Side-chain replacements in a nanobody against a methyltransferase domain protein

The target was a methyltransferase type 11 domain-containing protein from the TACK group.

Target sequence, possibly a single domain: MCNIAVIEFFHHYAEVDEFKDKVVLEIGSKYVNGSVRPFIEKFLKPKLYIGIDLEPGLYVDIVTTAEAATNIFGVNRFDVVISTEVIEHVYDWQRVINAIKEVLKPGGYIYI

Starting nanobody, numbered sequentially along the chain: EVQLVESGGGLVQAGGSLRLSCVASGITLKNNSLAWYRQPPGNERDWVATITGDSTFYADSVKGRFTVSRDNAKNTLYLQMNSLEPEDTATYYCWDLRADIWGQGTLVTVSS

Co-folded model of the target and the binder:
């Protein structure tokens, strides 16, 4: 699994207070070789977990771009944004970061 | 065997309404993230709406006209489509995130 280090990071550092009853967005959520989502949903108990990706698949709630997130979700919508493997693989990562800033609440968390 | 079966499609005049149903067997839809997609003739499958938890989300093109809902007692996902336009003509599919399966689709044709 290419994501084992990311999964272990969440096991060690993610705290219940950061996620419990919180609204979470994962960008690049499609399952390939592993996912942090089962751990977060089962043990950290967010209020709402939404995954987006460019293609349909396991753990993809909505097929859309990160740049479209504000139109779909609105500004200041999420307490936590997770984008663990996406930014290194996109040509225009600045547009992705700007979209994250728009949908994230003030004082919200970003996991990159 | 897990199956999703869409129904309720048909021919309708512009401005009309249809209600689509998606009945699941072999899985329960309760607590799942569920979505409607549509594939216009000769085009790719587009996301339409998602219901996850108590939250609903819509593509810009259908917002205000379509309503997604779930009846847990009947294990059925619904899409209420109002103010239909010719551009809504497509085969409509339901999708369950956790099972990563699609229904066979139901055709909606909106005439001028």
């Amino acid at each position: 699994m290419c994501n084992i280090a990311v999964i272990e990071f969440f096991h060690h550092y993610a705290e219940v207070d950061e996620f419990k009853d919180k609204v979470v967005l994962e960008i690049g959520s499609k399952y390939v070789n592993g996912s942090v989502r089962p751990f977060i949903e089962k043990f950290l108990k967010p209020k709402l977990y939404i995954g987006i990706d460019l293609e349909p698949g396991l753990y993809v709630d909505i097929v859309t771009t990160a740049e479209a997130a504000t139109n779909i979700f609105g500004v200041n919508r999420f307490d936590v944004v997770i984008s663990t493997e996406v930014i290194e693989h996109v040509y225009d990562w600045q547009r992705v970061i700007n979209a994250i800033k728009e949908v994230l609440k003030p004082g919200g968390y970003i996991y990159i | 065997e897990v199956q999703l079966v869409e129904s309720g499609g048909g021919l309708v005049q512009a401005g009309g309404s249809l209600r689509l149903s998606c009945v699941a067997s072999g899985i329960t839809l309760k607590n799942n993230s569920l979505a409607w997609y549509r594939q216009p003739p000769g085009n790719e499958r587009d996301w339409v709406a998602t219901i996850t938890g108590d939250s609903t989300f819509y593509a810009d093109s259908v917002k205000g006209r379509f309503t997604v809902s779930r009846d847990n007692a009947k294990n059925t996902l619904y899409l209420q489509m109002n103010s239909l336009e010719p551009e809504d003509t497509a085969t409509y599919y339901c999708w369950d995130l956790r099972a990563d399966i699609w229904g066979q689709g139901t055709l909606v044709t909106v005439s001028s």

All structures and effects described here are a model's predictions, plausible but untested by experiment.

1. The first replacement was Leu97→His in the nanobody's CDR3, where leucine had rested against Tyr59, Val60 and Asp61 in a target loop. The variant came out ahead in the prediction and became the current lead. Histidine kept those contacts and added hydrogen bonds to Asp61 and the Tyr59 backbone, probably satisfying polar groups that leucine could only cover. The binder's Trp95 also traded contact with target Val60 for Pro56.

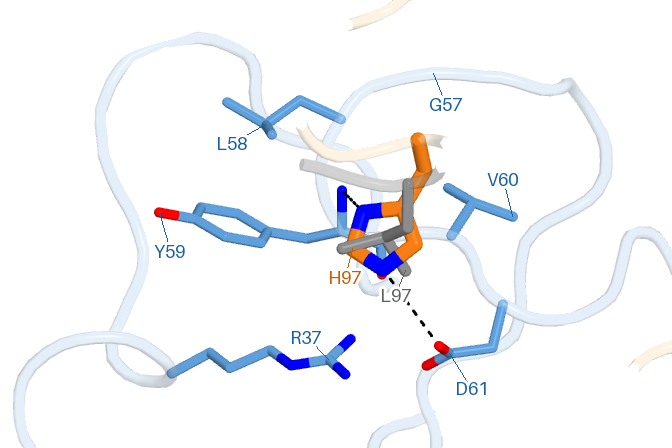
Leu97→His beside target Tyr59, Val60 and Asp61, with the old side chain in gray, the new one in orange and target residues in blue. Dashes in these pictures mark polar contacts in a single prediction; the discussion ignores those that don't recur across predictions.

2. Ser33→Asp changed a CDR1 serine that hydrogen-bonded to target Asp61. The variant ranked far lower and was dropped. The model could not place it reliably, but losing a small, neutral hydrogen-bond donor and bringing two carboxylates together was a plausible cause.

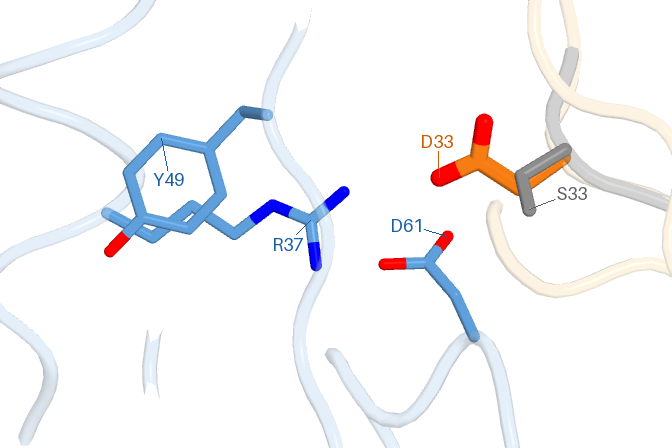
Ser33→Asp overlaid on the earlier design's pose, near target Arg37, Tyr49 and Asp61.

3. In CDR3, Arg98→Leu removed an arginine that formed a salt bridge with target Glu41 while lying near the like-charged Arg37. Predicted binding was essentially unchanged, and Arg98 stayed. Leucine leaned on target Tyr59 instead, and the loss of both an attraction and a repulsion may have evened out.

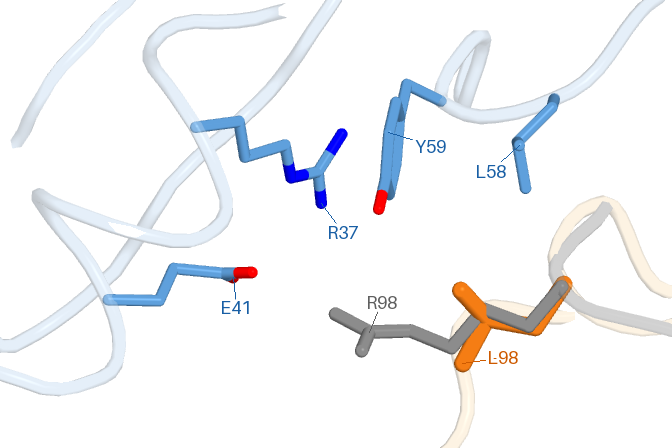
Arg98→Leu with target Arg37, Glu41, Leu58 and Tyr59.

4. Phe57→Tyr added a hydroxyl to a CDR2 ring nestled among target Ile50, Ile62, Ile72, Phe73 and Arg77. The predicted effect was strongly negative, so phenylalanine remained. No dependable binding arrangement emerged; this mostly hydrophobic patch may have offered the hydroxyl neither room nor a partner.

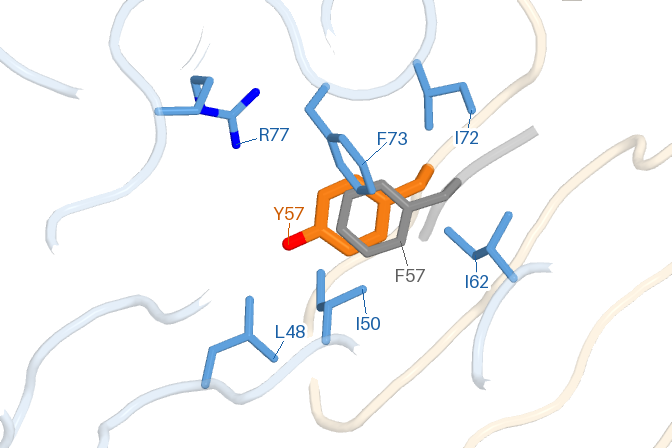
Phe57→Tyr among target Ile50, Ile62, Ile72, Phe73 and Arg77.

5. Phe57→Ile exchanged the ring in that same patch for a branched aliphatic side chain. This variant fell far behind the current lead in the prediction and was discarded. Its placement was uncertain, but hydrophobicity alone seemed insufficient without the ring's reach and flat shape.

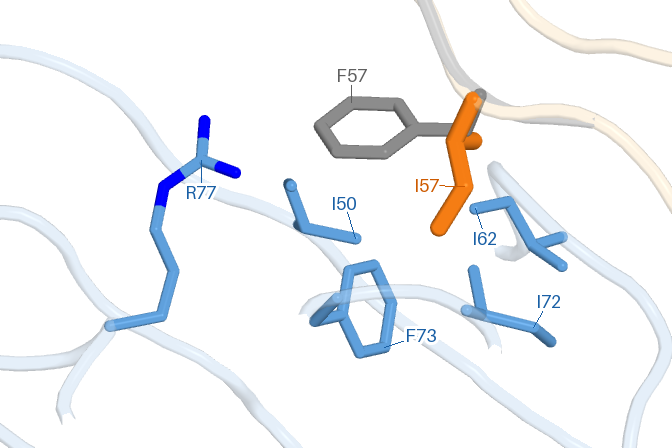
Phe57→Ile superimposed on the earlier pose, with target Ile50, Ile62, Ile72 and Phe73.

6. Ser55→Asp altered a CDR2 residue that only grazed target Leu48 and Arg77. The replacement was predicted to strengthen binding and joined His97 in the current lead. Aspartate formed a salt bridge with Arg77, which likely turned a marginal contact into a useful one.

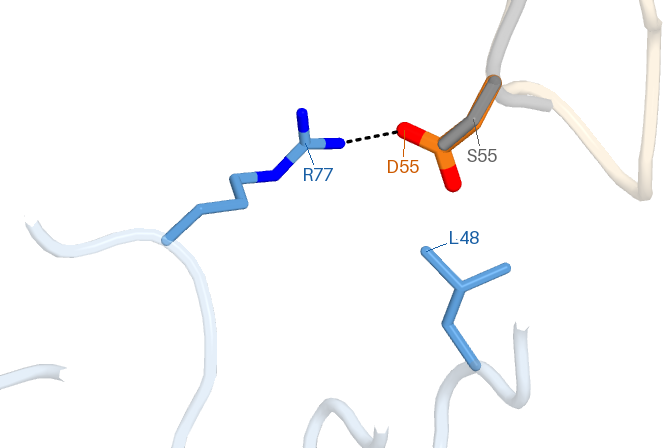
Ser55→Asp next to target Leu48 and Arg77.

7. Phe57→Arg put a long, charged side chain where the ring met target Ile50, Ile62, Ile72, Phe73 and Arg77. By the model, the variant was much less likely to bind, and it was set aside. No convincing complex formed, perhaps because a positive charge suited neither the nonpolar residues nor Arg77.

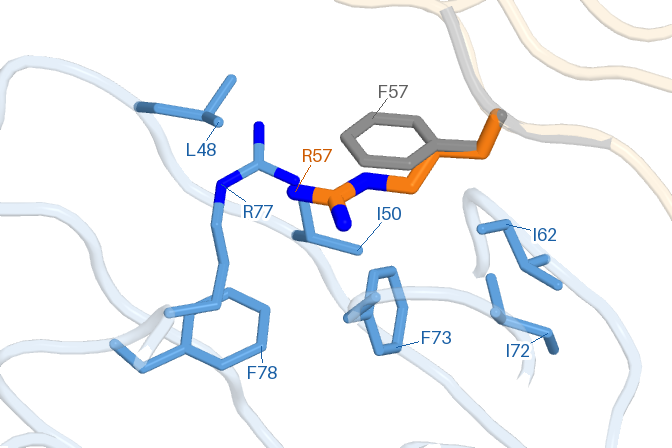
Phe57→Arg laid onto the earlier pose, amid target Ile50, Ile62, Phe73 and Arg77.

8. Two replacements came together, Thr52→Ile in CDR2 and Asp100→Glu in CDR3, at residues that had merely brushed target Leu48 and Gly57, respectively. The pair ranked higher, and both were carried forward. Ile52 settled against target Leu48, Ile50 and Asp61, while the longer Glu100 reached target Leu58. Fuller packing probably helped, although neither replacement could be credited alone.

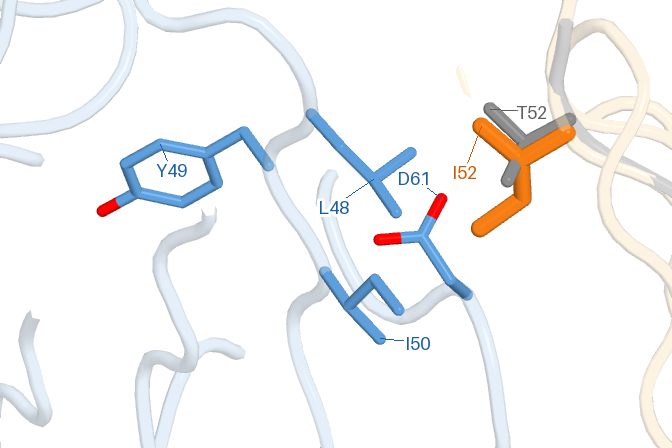
Thr52→Ile beside target Leu48, Tyr49, Ile50 and Asp61.

9. Ile52→Tyr enlarged the side chain now lying on target Leu48, Ile50 and Asp61. The variant came out about level with the current lead in the prediction, so Ile52 was retained. Tyrosine preserved those contacts, touched target Tyr49, and hydrogen-bonded to its backbone and to target Arg37. The contacts did not explain why these additions brought no gain.

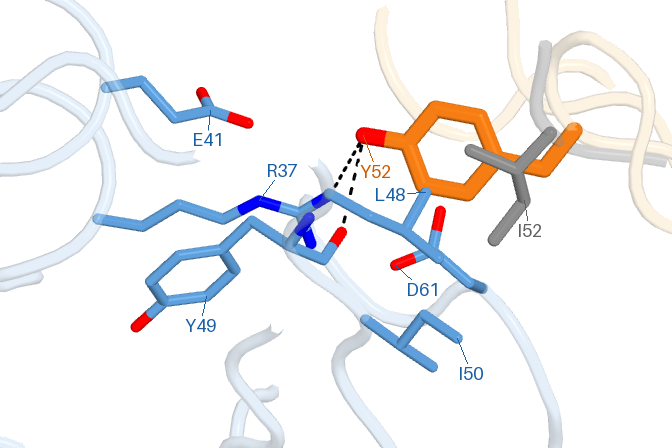
Ile52→Tyr with target Arg37, Leu48, Tyr49, Ile50 and Asp61.

10. Phe57→Pro and Arg98→Gly replaced both the ring on the target's hydrophobic patch and the arginine near target Glu41 and Arg37. Together they were predicted to weaken binding greatly, and neither was kept. The model found no reliable fit. Earlier variants made the missing ring the likelier cause, though glycine might also have loosened CDR3.

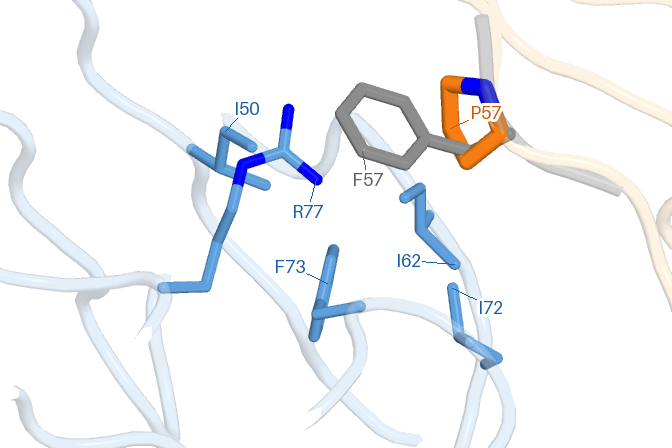
Phe57→Pro overlaid on the earlier pose, facing target Ile50, Ile62, Ile72 and Phe73.

11. Thr50→Lys and Ile52→Arg brought two positive charges into CDR2. Thr50 had hydrogen-bonded to the backbone of target Asp61 and touched Ile62, while Ile52 covered target Leu48, Ile50 and Asp61. The variant ranked far lower and was abandoned. Its position on the target was unresolved; long, charged side chains may have crowded this largely nonpolar surface despite the nearby aspartate.

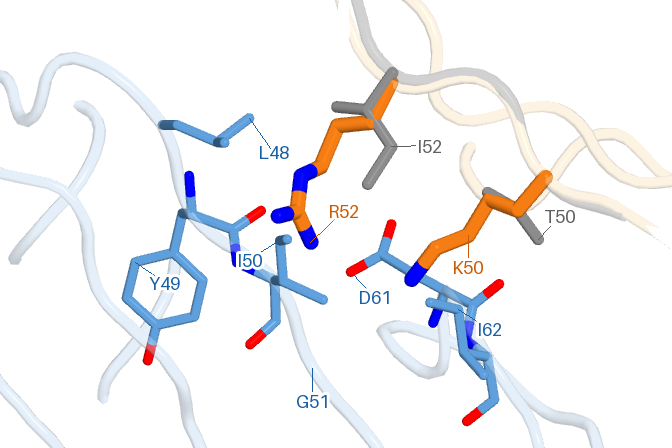
Thr50→Lys and Ile52→Arg on the earlier pose, with target Leu48, Ile50, Asp61 and Ile62.

12. His97→Leu restored the starting residue where histidine hydrogen-bonded to target Asp61 and the Tyr59 backbone. The predicted effect was large and negative, so His97 stayed. Leucine lay against target Leu58, Tyr59 and Val60 without either bond, supporting the idea that those bonds mattered. Elsewhere, binder Arg98 lost its interactions with target Glu41 and Arg37, while binder Glu100 gained a hydrogen bond to the Leu58 backbone.

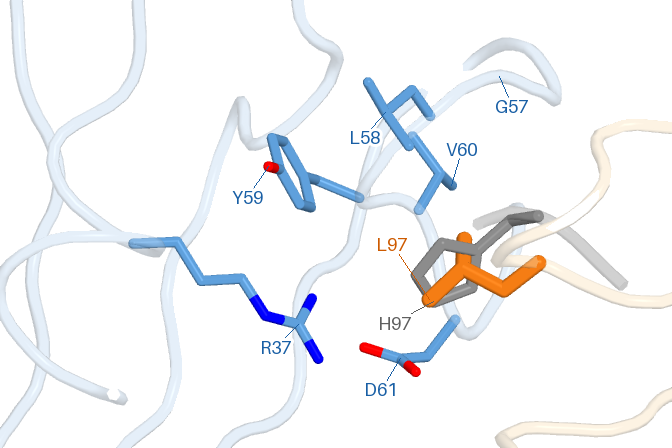
His97→Leu against target Leu58, Tyr59, Val60 and Asp61.

13. Ile52→Asn was paired with Trp95→Tyr in CDR3. The isoleucine had contacted target Leu48, Ile50 and Asp61, and the tryptophan had rested on target Gly57. This variant came out far behind in the prediction and was not adopted. Asn52 still touched Leu48 and Ile50, Tyr95 met target Pro56, and they hydrogen-bonded to the target backbone at Tyr49 and Gly57, respectively. Among other shifts, binder Phe57 lost contact with target Arg77. The new bonds may not have repaid the reduced nonpolar bulk, but the two effects could not be separated.

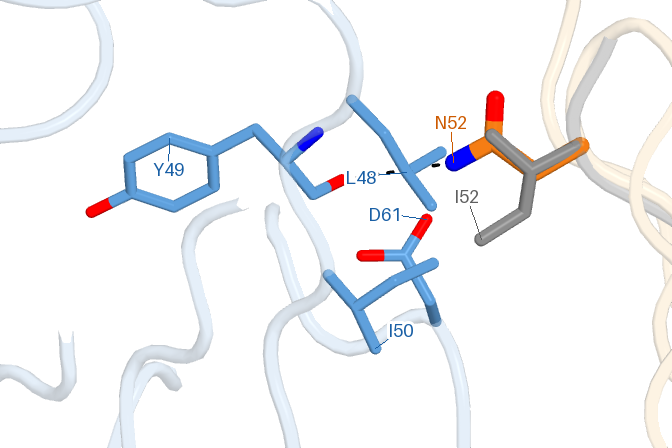
Ile52→Asn near target Leu48, Tyr49, Ile50 and Asp61.

14. Phe57→Ile and Glu100→Trp changed the ring on the hydrophobic patch and the glutamate against target Leu58. The model rated this variant much less likely to bind, and the current lead stood. No trustworthy arrangement was found. Ile57 had already been costly alone, so little could be inferred about Trp100 except that it offered no rescue.

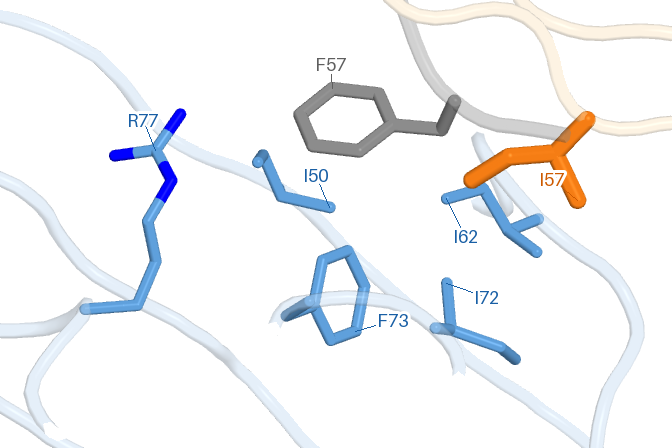
Phe57→Ile with target Ile50, Ile62, Ile72, Phe73 and Arg77.

15. Within CDR3, His97→Phe and Glu100→Pro replaced the hydrogen-bond partner of target Tyr59 and Asp61 and the residue touching target Leu58. Binding was predicted to weaken sharply, and both replacements were dropped. The model could not settle on a complex. Phenylalanine lacked histidine's polar nitrogens and proline may have distorted the loop, so either could have contributed.

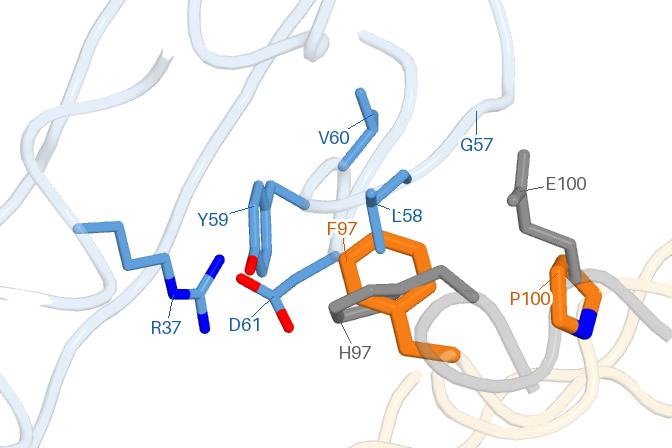
His97→Phe and Glu100→Pro superimposed on the earlier pose, along target Leu58, Tyr59, Val60 and Asp61.

16. Ser33→Arg placed a positive charge where serine hydrogen-bonded to target Asp61. The variant ranked far below the current lead, which kept its serine. Arginine nevertheless formed salt bridges with target Glu41 and Asp61 and a hydrogen bond to the target's Tyr49 backbone. Its bulk and its closeness to target Arg37 may have outweighed these gains. Together with the aspartate variant, this suggested a site suited to a small, uncharged residue.

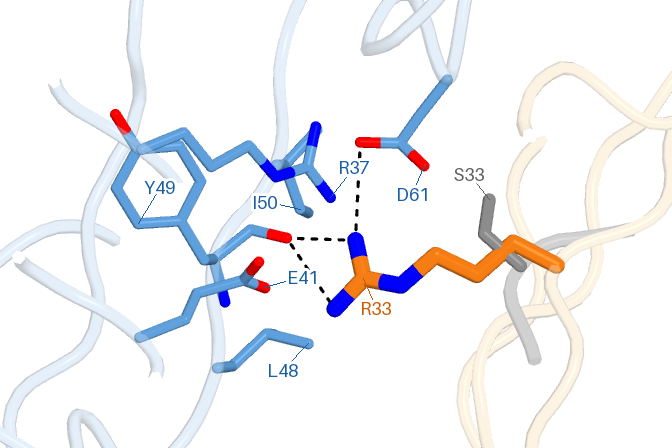
Ser33→Arg among target Arg37, Glu41, Tyr49 and Asp61.

17. Tyr58→Ile changed a CDR2 residue in glancing contact with target Ile72. The predicted effect was about neutral, and Tyr58 remained. Isoleucine made no lasting contact with the target, suggesting that this position contributed little.

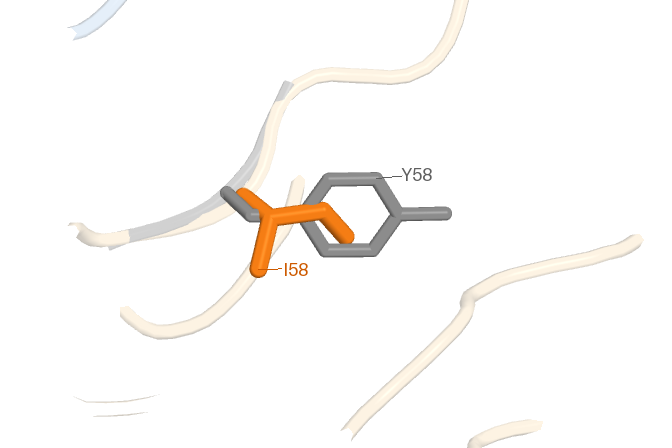
Tyr58→Ile, with no target residue near enough to be drawn.

The best design overall was variant 8, carrying Thr52→Ile, Ser55→Asp, Leu97→His and Asp100→Glu. It ranked far higher than the starting nanobody, and its interface was predicted with moderate confidence.

Final sequence: EVQLVESGGGLVQAGGSLRLSCVASGITLKNNSLAWYRQPPGNERDWVATIIGDDTFYADSVKGRFTVSRDNAKNTLYLQMNSLEPEDTATYYCWDHRAEIWGQGTLVTVSS

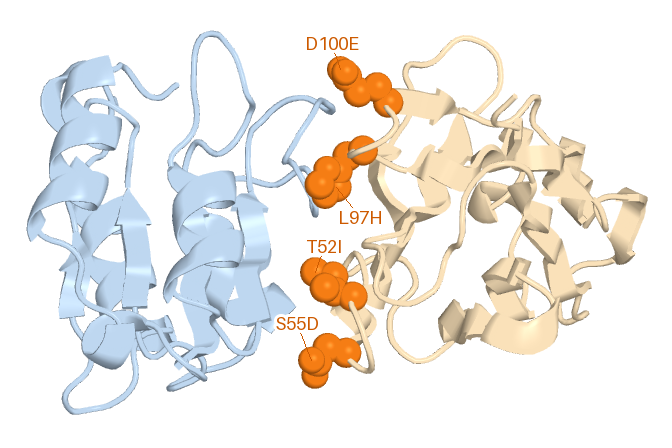
The final complex, with the target in pale blue, the nanobody in pale orange and side chains that differ from the start as orange spheres.

Against this target, the predictions favored a binder with phenylalanine at 57 on the hydrophobic patch of target Ile50, Ile62, Ile72 and Phe73. Around target Asp61, they favored hydrogen bonds from histidine at 97 and a small, neutral serine at 33. An acidic residue at 55 suited target Arg77, and a sizeable packing residue at 52, isoleucine or tyrosine, suited target Leu48 and Ile50. The binder's Thr50, Trp95 and Glu100 belonged to the preferred interface but were never varied alone, while positions 58 and 98 each tolerated an aliphatic replacement. Its framework contacts through Tyr37, Trp47, Lys63 and Trp102 went untested.

The predictions argued against every tested substitute for Phe57, either charge at 33, leucine at 97, and paired positive charges at 50 and 52. Extra hydrogen bonds or salt bridges did not by themselves ensure stronger predicted binding.